Mutations in a nanobody directed at the truncated hemoglobin GlbO

The nanobody covers a largely helical surface of GlbO, a group 2 truncated hemoglobin from Actinomycetota. Aromatic and aliphatic side chains fill the middle of this surface, and charged and polar residues line its edges. Every structure and every statement about binding here comes from computational prediction, not from measurement.

Target sequence: MPSDPNSFYDAVGGADTFHRIVSRFYEQVADDEILRPLYPDDDMEGAETRLRMFLEQYWGGPRTYSDQRGHPRLRMRHNPFRIGPLERDAWLRCMHTAVAEIDGSTLDDEHRKALLDYLEMAAQSMMNSPF

Starting nanobody sequence: QVQLVESGGGLVQVGGSLRLSCVVSGSNFRYLPLGWYRQAPGKRREMVADINVYDRTEYAGSVKGRFTISRDNAKKTSYLQMNNVKPEDTGVYYCRLFIMGDYWGQGTQVTVSS

Modelled complex:
Amino acid sequence: MPSDPNSFYDAVGGADTFHRIVSRFYEQVADDEILRPLYPDDDMEGAETRLRMFLEQYWGGPRTYSDQRGHPRLRMRHNPFRIGPLERDAWLRCMHTAVAEIDGSTLDDEHRKALLDYLEMAAQSMMNSPF
Amino acid sequence: QVQLVESGGGLVQVGGSLRLSCVVSGSNFRYLPLGWYRQAPGKRREMVADINVYDRTEYAGSVKGRFTISRDNAKKTSYLQMNNVKPEDTGVYYCRLFIMGDYWGQGTQVTVSS
């Protein structure tokens, strides 16, 4: 079967871009009064790694998430905490700030809109299936 | 607001065919990984088939070779073609959208009769 060399992941700068987004997101989470309590102290680096690998695979990057943690559609279902509208909005705020730091030469308008649209759906989906 | 609506369920004879549809509304997002799950009476919901954003498919062993998942991005619709159905295929079929958490449809009943 042909691979997808035209993946979104490759088009937006691959590993470097996803690392920057997820790292910046978790820097904000560490100081966010709404989000910080959702994460155990000893799982912040793990949470960052899992989210980065999930997003990379979702957008056509390496399949590390599935290879190490099972099919990605199952792994994100095991969120250990409940998320309401306050947490959703804080999550989106941190993600929007992180994505905004990626300049247009790396993340053009079309791909930026697609990623932001995805993040809005993702945030809402976490409320739909809190477990 | 995103919604998933399944259709095409009903009664089908053993060995027959049925085509299910799942329409996604409330979003213009075109990267929709979709899947089909089913739940028989007294059993847990189980994966049947899925298709990722790059058209890669995966099937449960029990349906491989008999069922085919496909997607029409222009219509934001996923299809499950069910061929050579068996009594054990009876159940409620649900469409699932894989974003980070889940969106689920309400389900459509499939009943395989002898």

Numbering is sequential along each chain rather than by an antibody scheme. Mutated residues always belong to the binder, and their contact partners to the target. Each design is built on the baseline, the best sequence up to that point, and compared with it.

The first design changes Arg30 to Tyr, Phe98 to Gly and Ile99 to Leu. Arg30 forms a salt bridge with Glu110, Phe98 grazes Tyr58, and Ile99 rests on Tyr118, Met121 and Ala122. In terms of predicted binding, the combination is a large step backward. No reliable pose emerges. The lost salt bridge, a more flexible CDR3 and the altered branching at position 99 could each contribute.

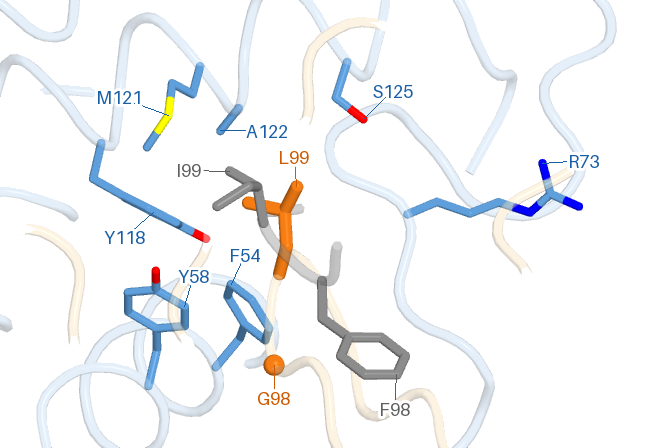
Ile99 to Leu and Phe98 to Gly near target Tyr58, Tyr118 and Met121, with old side chains gray, new ones orange and target residues blue. These views use one predicted model apiece and draw its polar contacts as dashes; the text follows the consensus of the predictions, so the two can differ.

The next design changes Tyr54 to His and Asp102 to Thr. Tyr54, in CDR2, lies against Asp4, Ser7, Trp59 and Gly60 and hydrogen bonds to the backbone of Phe8 and Trp59. Asp102 only brushes Ser125, Asn128 and Ser129. The variant is expected to bind far less tightly than the baseline. Its placement is uncertain, so the cost cannot be traced to either mutation.

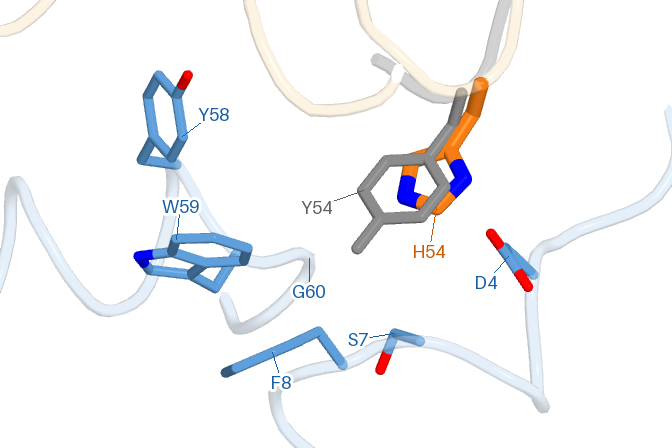
Tyr54 to His, laid onto the baseline pose, with target Ser7, Phe8 and Trp59.

In CDR1, Phe29 to Val is paired with Tyr31 to Val. Phe29 contacts Trp59, Asp117, Tyr118 and Met121, while Tyr31 leans on Trp59 and hydrogen bonds through its backbone to Tyr58. With both valines in the sequence, predicted affinity is much lower. No dependable complex forms in the model, plausibly because valine is too short to replace aromatic packing around target Trp59.

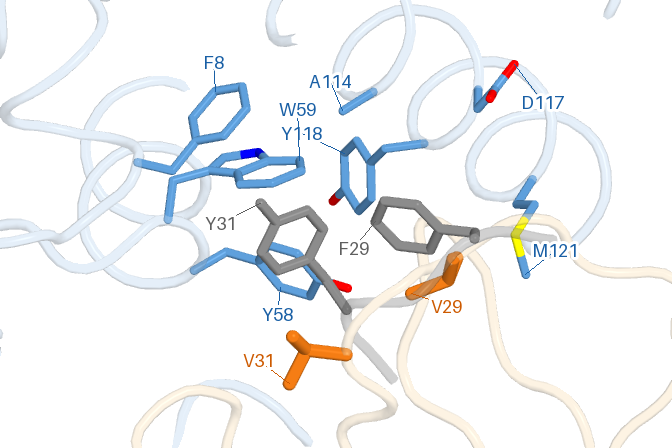
Phe29 to Val and Tyr31 to Val, laid onto the baseline pose, with target Trp59, Tyr118 and Met121.

Another design combines Tyr54 to Leu with Arg56 to Ser. The tyrosine bonds to the backbone of Phe8 and Trp59, and Arg56 sits near the like charge of Arg63. Modelled binding is much weaker than that of the baseline, and the pose is unresolved. Leucine cannot make side-chain hydrogen bonds, and any relief from removing the repulsion evidently does not rescue the pair.

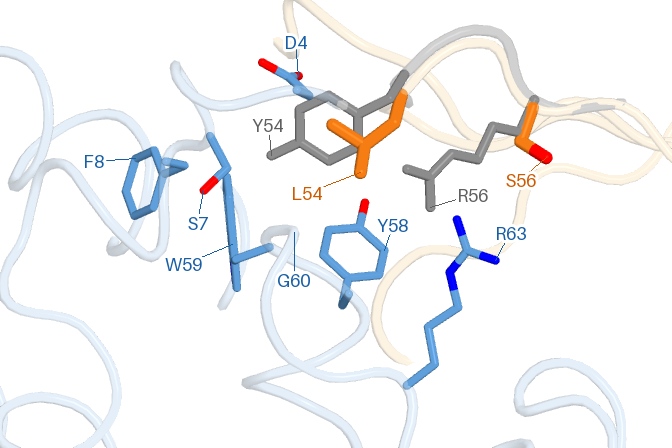
Tyr54 to Leu and Arg56 to Ser, laid onto the baseline pose, with target Phe8, Trp59 and Arg63.

Tyr31 to Phe comes with Leu97 to Tyr. Tyr31 lies on Trp59, whereas Leu97, in CDR3, has only marginal contact with Met121. For predicted binding, this is a major setback, with no trustworthy pose. Phenylalanine keeps the ring, so the missing hydroxyl may matter, or tyrosine may be too bulky at position 97.

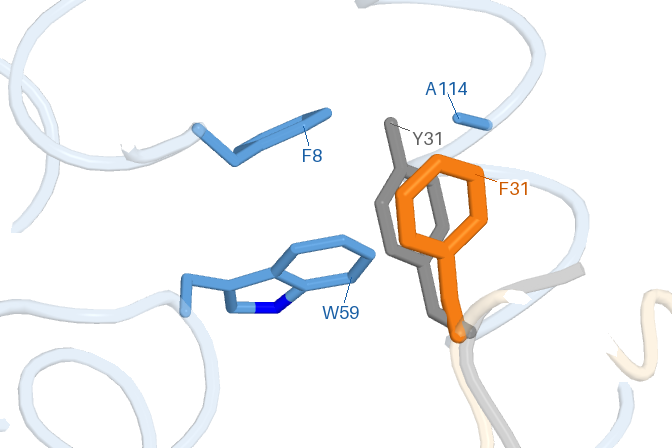
Tyr31 to Phe, laid onto the baseline pose, with target Phe8, Trp59 and Ala114.

The following design changes Tyr54 to Asp and Glu58 to Asp. Tyr54 spans the patch from Asp4 to Gly60, and Glu58 forms a salt bridge with Arg73. The variant should bind about as well as the baseline, which is retained. Asp54 sits near the like charge of Asp4, Asp58 pairs with Arg63 instead, and binder Val2 and Tyr103 lose their packing and hydrogen bond, respectively, with Met121. The new salt bridge may compensate, but the contacts do not fully explain this tolerance.

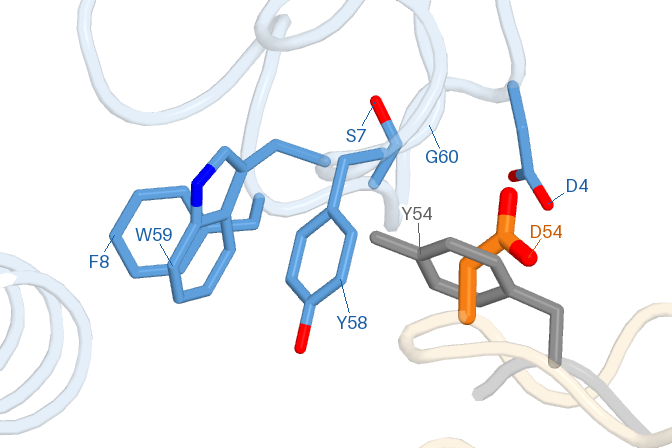
Tyr54 to Asp, with target Asp4, Ser7, Phe8 and Trp59.

Glu58 to Asp then accompanies Arg96 to Tyr and Ile99 to Tyr. Glu58 pairs with Arg73, and Arg96 touches that same arginine and bonds to its backbone despite their shared charge. Ile99 lies on Tyr118, Met121 and Ala122. With these mutations, computed affinity falls steeply, and no convincing pose remains. Since Asp58 was tolerated in the preceding design, the tyrosines are the likelier cause, perhaps through crowding at position 99.

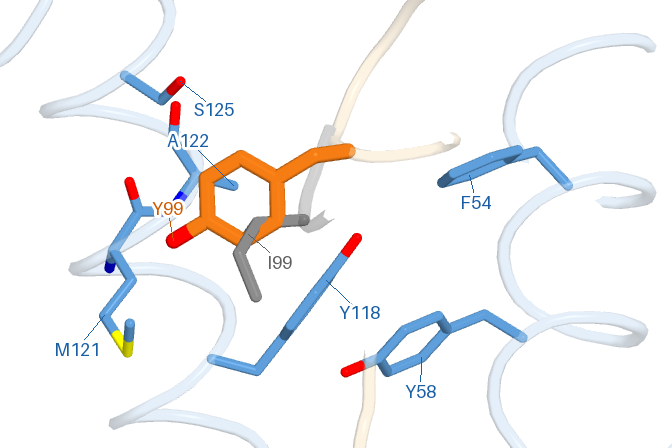
Ile99 to Tyr, with target Tyr118, Met121 and Ala122.

The next mutations are Tyr31 to Ala, Tyr54 to Thr and Met100 to Glu. Both tyrosines contact Trp59, and Met100 reaches among Leu51, Phe54, Met76, Trp91, Ala122 and Met126. This variant's predicted binding is far weaker than the baseline's. The model cannot place it with confidence. Burying a carboxylate in a hydrophobic pocket is probably costly, although two rings are removed as well.

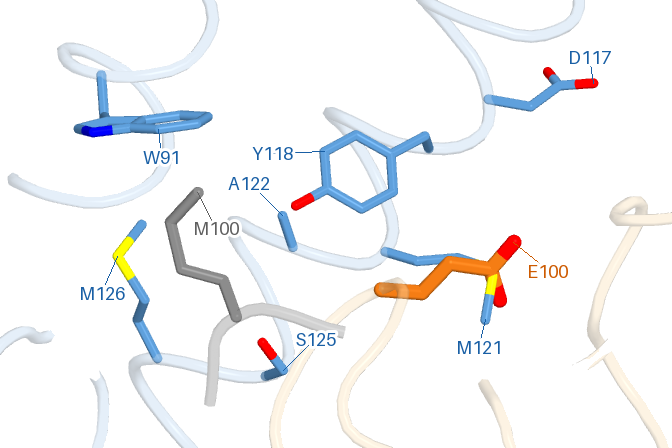
Met100 to Glu, laid onto the baseline pose, with target Trp91, Ala122 and Met126.

Glu58 to Arg is tested with Gly101 to Ser. Glu58 is a salt-bridge partner of Arg73, and the backbone of Gly101 hydrogen bonds to Ser125. In predicted binding, the pair falls far behind the baseline, leaving no credible pose. The charge reversal may repel target Arg73, and serine may not suit a backbone held so close to the target.

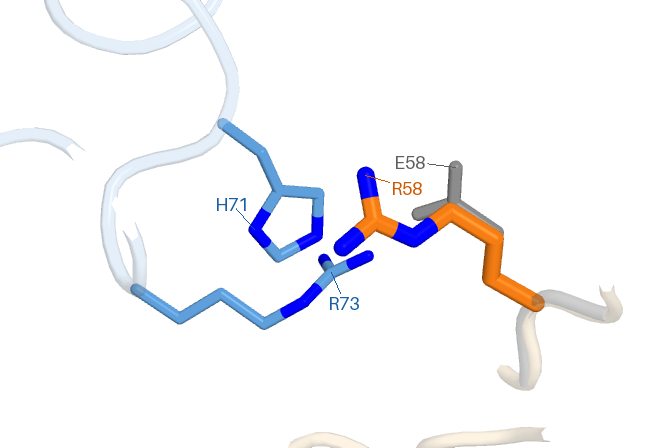
Glu58 to Arg, laid onto the baseline pose, with target His71 and Arg73.

Within CDR3, Ile99 to Val is combined with Tyr103 to Phe. Ile99 meets Tyr118, Met121 and Ala122, while Tyr103 bonds to the Met121 backbone and covers Gln124, Ser125 and Asn128. The variant is expected to bind more tightly, and it becomes the baseline. Val99 keeps the same partners. Phe103 retains Gln124 and Ser125 but gives up the hydrogen bond and Asn128, and binder Ser27 leaves Met121. These contacts do not explain the gain, though a compact, beta-branched residue may fit position 99 well.

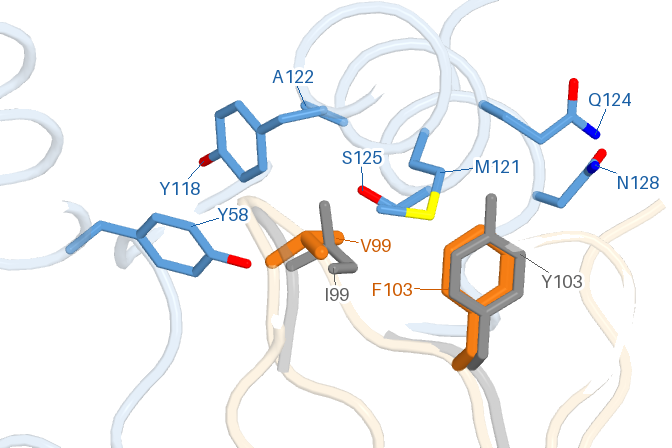
Ile99 to Val and Tyr103 to Phe, with target Tyr118, Met121, Gln124 and Ser125.

The next design introduces Pro33 to Thr, Val53 to Ile and Phe98 to His. In the baseline, Pro33 rests on Tyr58, Val53 just reaches it, and Phe98 lies against Arg73. Once these mutations are present, predicted affinity is higher, and all are carried forward. Thr33 adds a backbone hydrogen bond to Tyr58, Ile53 packs against Tyr58 and Trp59, and His98 lightly touches Phe54 and Tyr58. Binder Ser27 regains Met121, and Val99 gains a backbone bond to Tyr118. The backbone NH that proline lacks and the longer reach of isoleucine may both help, although neither is tested alone.

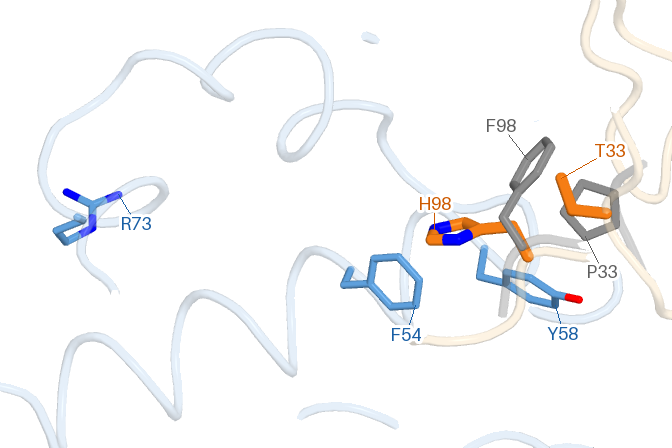
Phe98 to His and Pro33 to Thr, with target Phe54, Tyr58 and Arg73.

Leu97 to Ile is paired with Phe103 to Tyr, the starting residue. Both old side chains now contact Met121, and Phe103 also covers Gln124 and Ser125. Modelled binding is stronger than that of the baseline, so this design replaces it. Ile97 stays on Met121, Tyr103 recovers its bond to the Met121 backbone, and binder Asp102 gains a backbone bond to Asn128. The restored hydroxyl plausibly helps, which would suggest that the earlier gain owed more to Val99 than to Phe103.

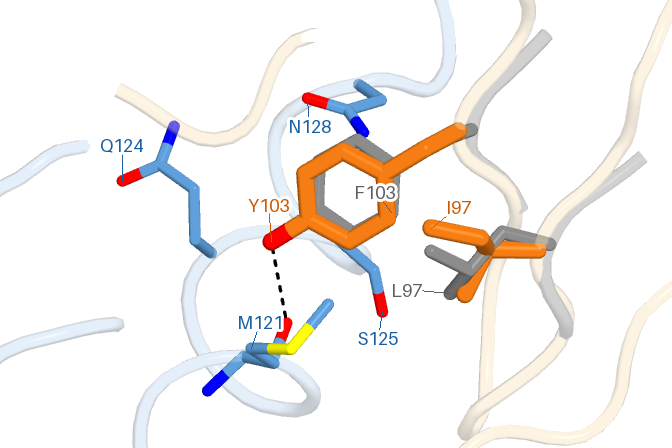
Phe103 to Tyr and Leu97 to Ile, with target Met121, Gln124, Ser125 and Asn128.

Another design changes Asn28 to Ile, Tyr31 to Met and Tyr54 to Ile. Asn28 skims Ala114 and Asp117. Tyr31 contacts Phe8, Trp59 and Ala114 and bonds to Tyr58, and Tyr54 bonds to Phe8 and Trp59. In terms of predicted binding, this is a long step back. The pose shifts, and none of the new residues holds a stable contact. Binder Thr33, Arg56 and Asp102 also lose interactions with Tyr58, Asp4 and Asn128, respectively. Every design replacing Tyr31 has fared poorly, suggesting an anchoring role, though it is never mutated alone.

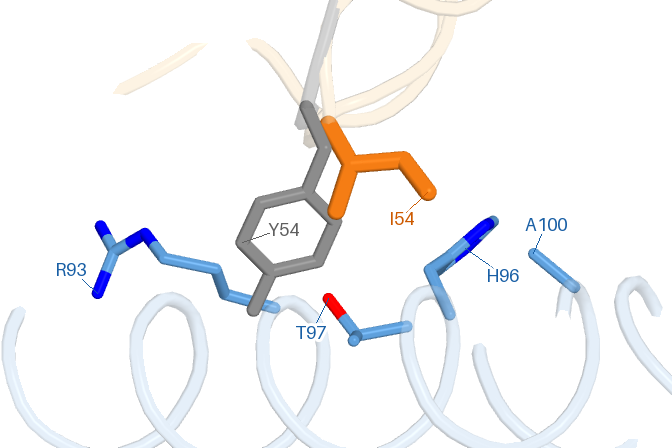
Tyr54 to Ile, with the old binder laid onto the new pose, beside target Arg93, His96, Thr97 and Ala100.

Thr33 to Leu comes with Tyr54 to Trp. Thr33 touches and bonds to Tyr58, and Tyr54 lies on Asp4, Ser7, Trp59 and Gly60. The variant should bind less tightly than the baseline. Leu33 preserves both interactions with Tyr58, but binder Ile53 loses its contact there. Trp54 packs on Asp4, Ser7 and Phe8, without the tyrosine's hydrogen bonds. The larger side chains may displace CDR2.

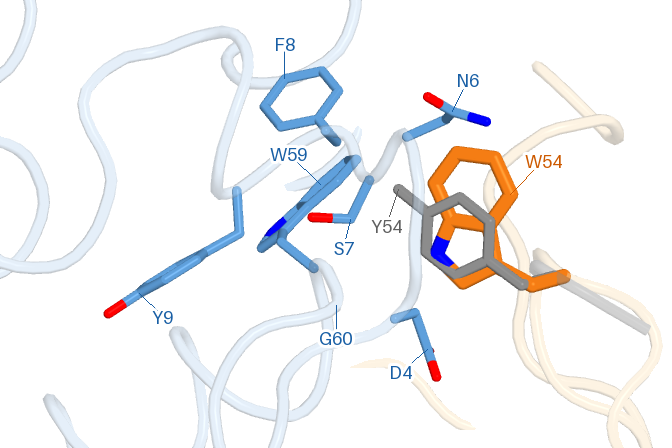
Tyr54 to Trp, with target Asp4, Ser7, Phe8 and Trp59.

Tyr54 to Arg is combined with Arg56 to Asn. Tyr54 bonds to Phe8 and Trp59, while Arg56 now forms a salt bridge with Asp4 and lies against Arg63. With both mutations, predicted affinity is essentially unchanged, and the baseline stands. Arg54 touches only Ser7, and Asn56 has no persistent partner. Moving the positive charge away from target Arg63 might offset the lost contacts.

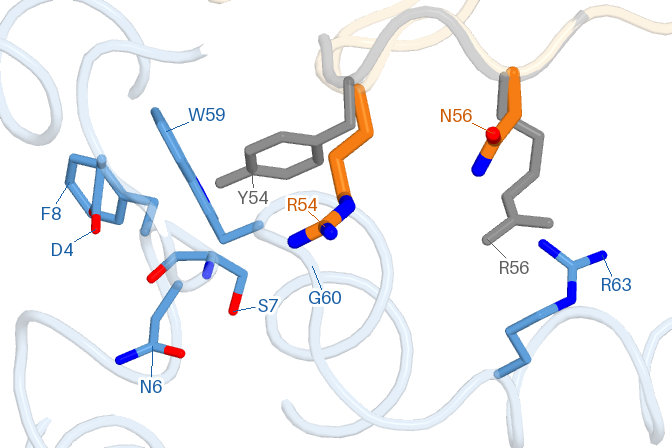
Tyr54 to Arg and Arg56 to Asn, with target Asp4, Ser7 and Arg63.

A further design changes Ser27 to Gly and Tyr54 to Pro. Ser27 rests on Met121, and Tyr54 holds its patch around Ser7 and Trp59. Computed binding is on par with that of the baseline, which is kept. Gly27 scarcely reaches Met121, and Pro54 makes no lasting contact. Binder Asn28 gains Asp117, while Arg56 loses Asp4 and Met100 loses Leu55. The contacts do not account for the even result, but the tyrosine appears dispensable in some settings.

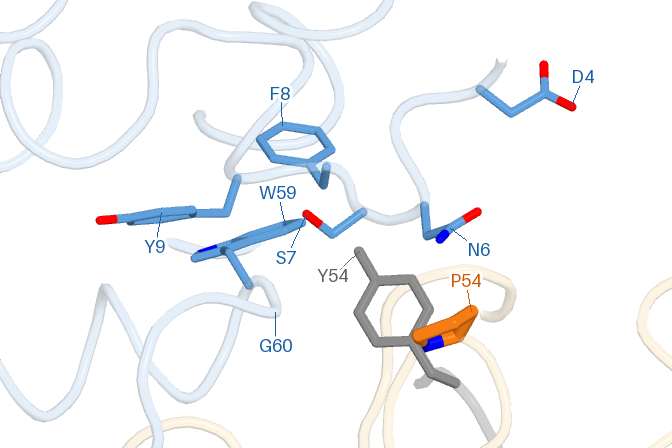
Tyr54 to Pro, with target Asp4, Ser7, Phe8 and Trp59.

The best design overall differs from the start by Pro33 to Thr, Val53 to Ile, Leu97 to Ile, Phe98 to His and Ile99 to Val. It is predicted to bind far better than the starting nanobody, with a confidently modelled interface.

Final sequence: QVQLVESGGGLVQVGGSLRLSCVVSGSNFRYLTLGWYRQAPGKRREMVADINIYDRTEYAGSVKGRFTISRDNAKKTSYLQMNNVKPEDTGVYYCRIHVMGDYWGQGTQVTVSS

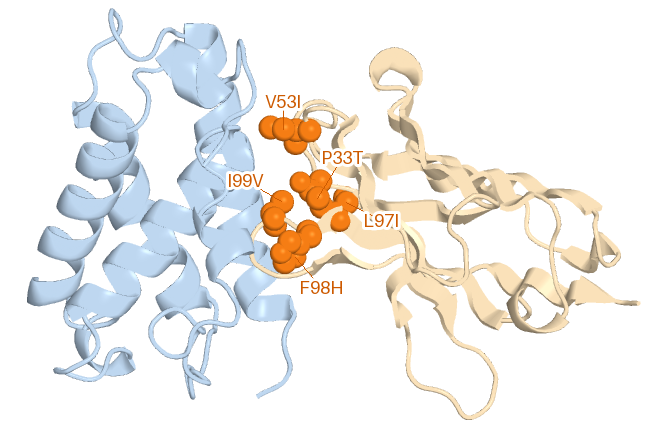
The final complex, with the target pale blue, the binder pale orange and the side chains that differ from the start as orange spheres.

The predictions favor a binder whose CDR3 fits closely along the target helix bearing Tyr118, Met121 and Ser125. This means beta-branched aliphatic residues at binder positions 97 and 99, and methionine at 100 in the pocket of target Leu51, Phe54, Leu55, Trp91 and Ala122. Gly101 and Asp102 supply backbone hydrogen bonds, and Tyr103 bonds to the target Met121 backbone. Around target Tyr58 and Trp59, the predictions favor binder Tyr31, a free backbone NH at 33 and isoleucine at 53. Binder Tyr54 is never improved upon, yet designs with Asp, Arg or Pro there hold level, so its many contacts overstate its necessity.

The predictions disfavor designs that replace binder Tyr31, shrink Phe29, put tyrosine at 97 or 99, bury a charge at 100, or combine a positive charge at 58 with a side chain at 101. Because every design carries several mutations, these preferences are inferences from combinations.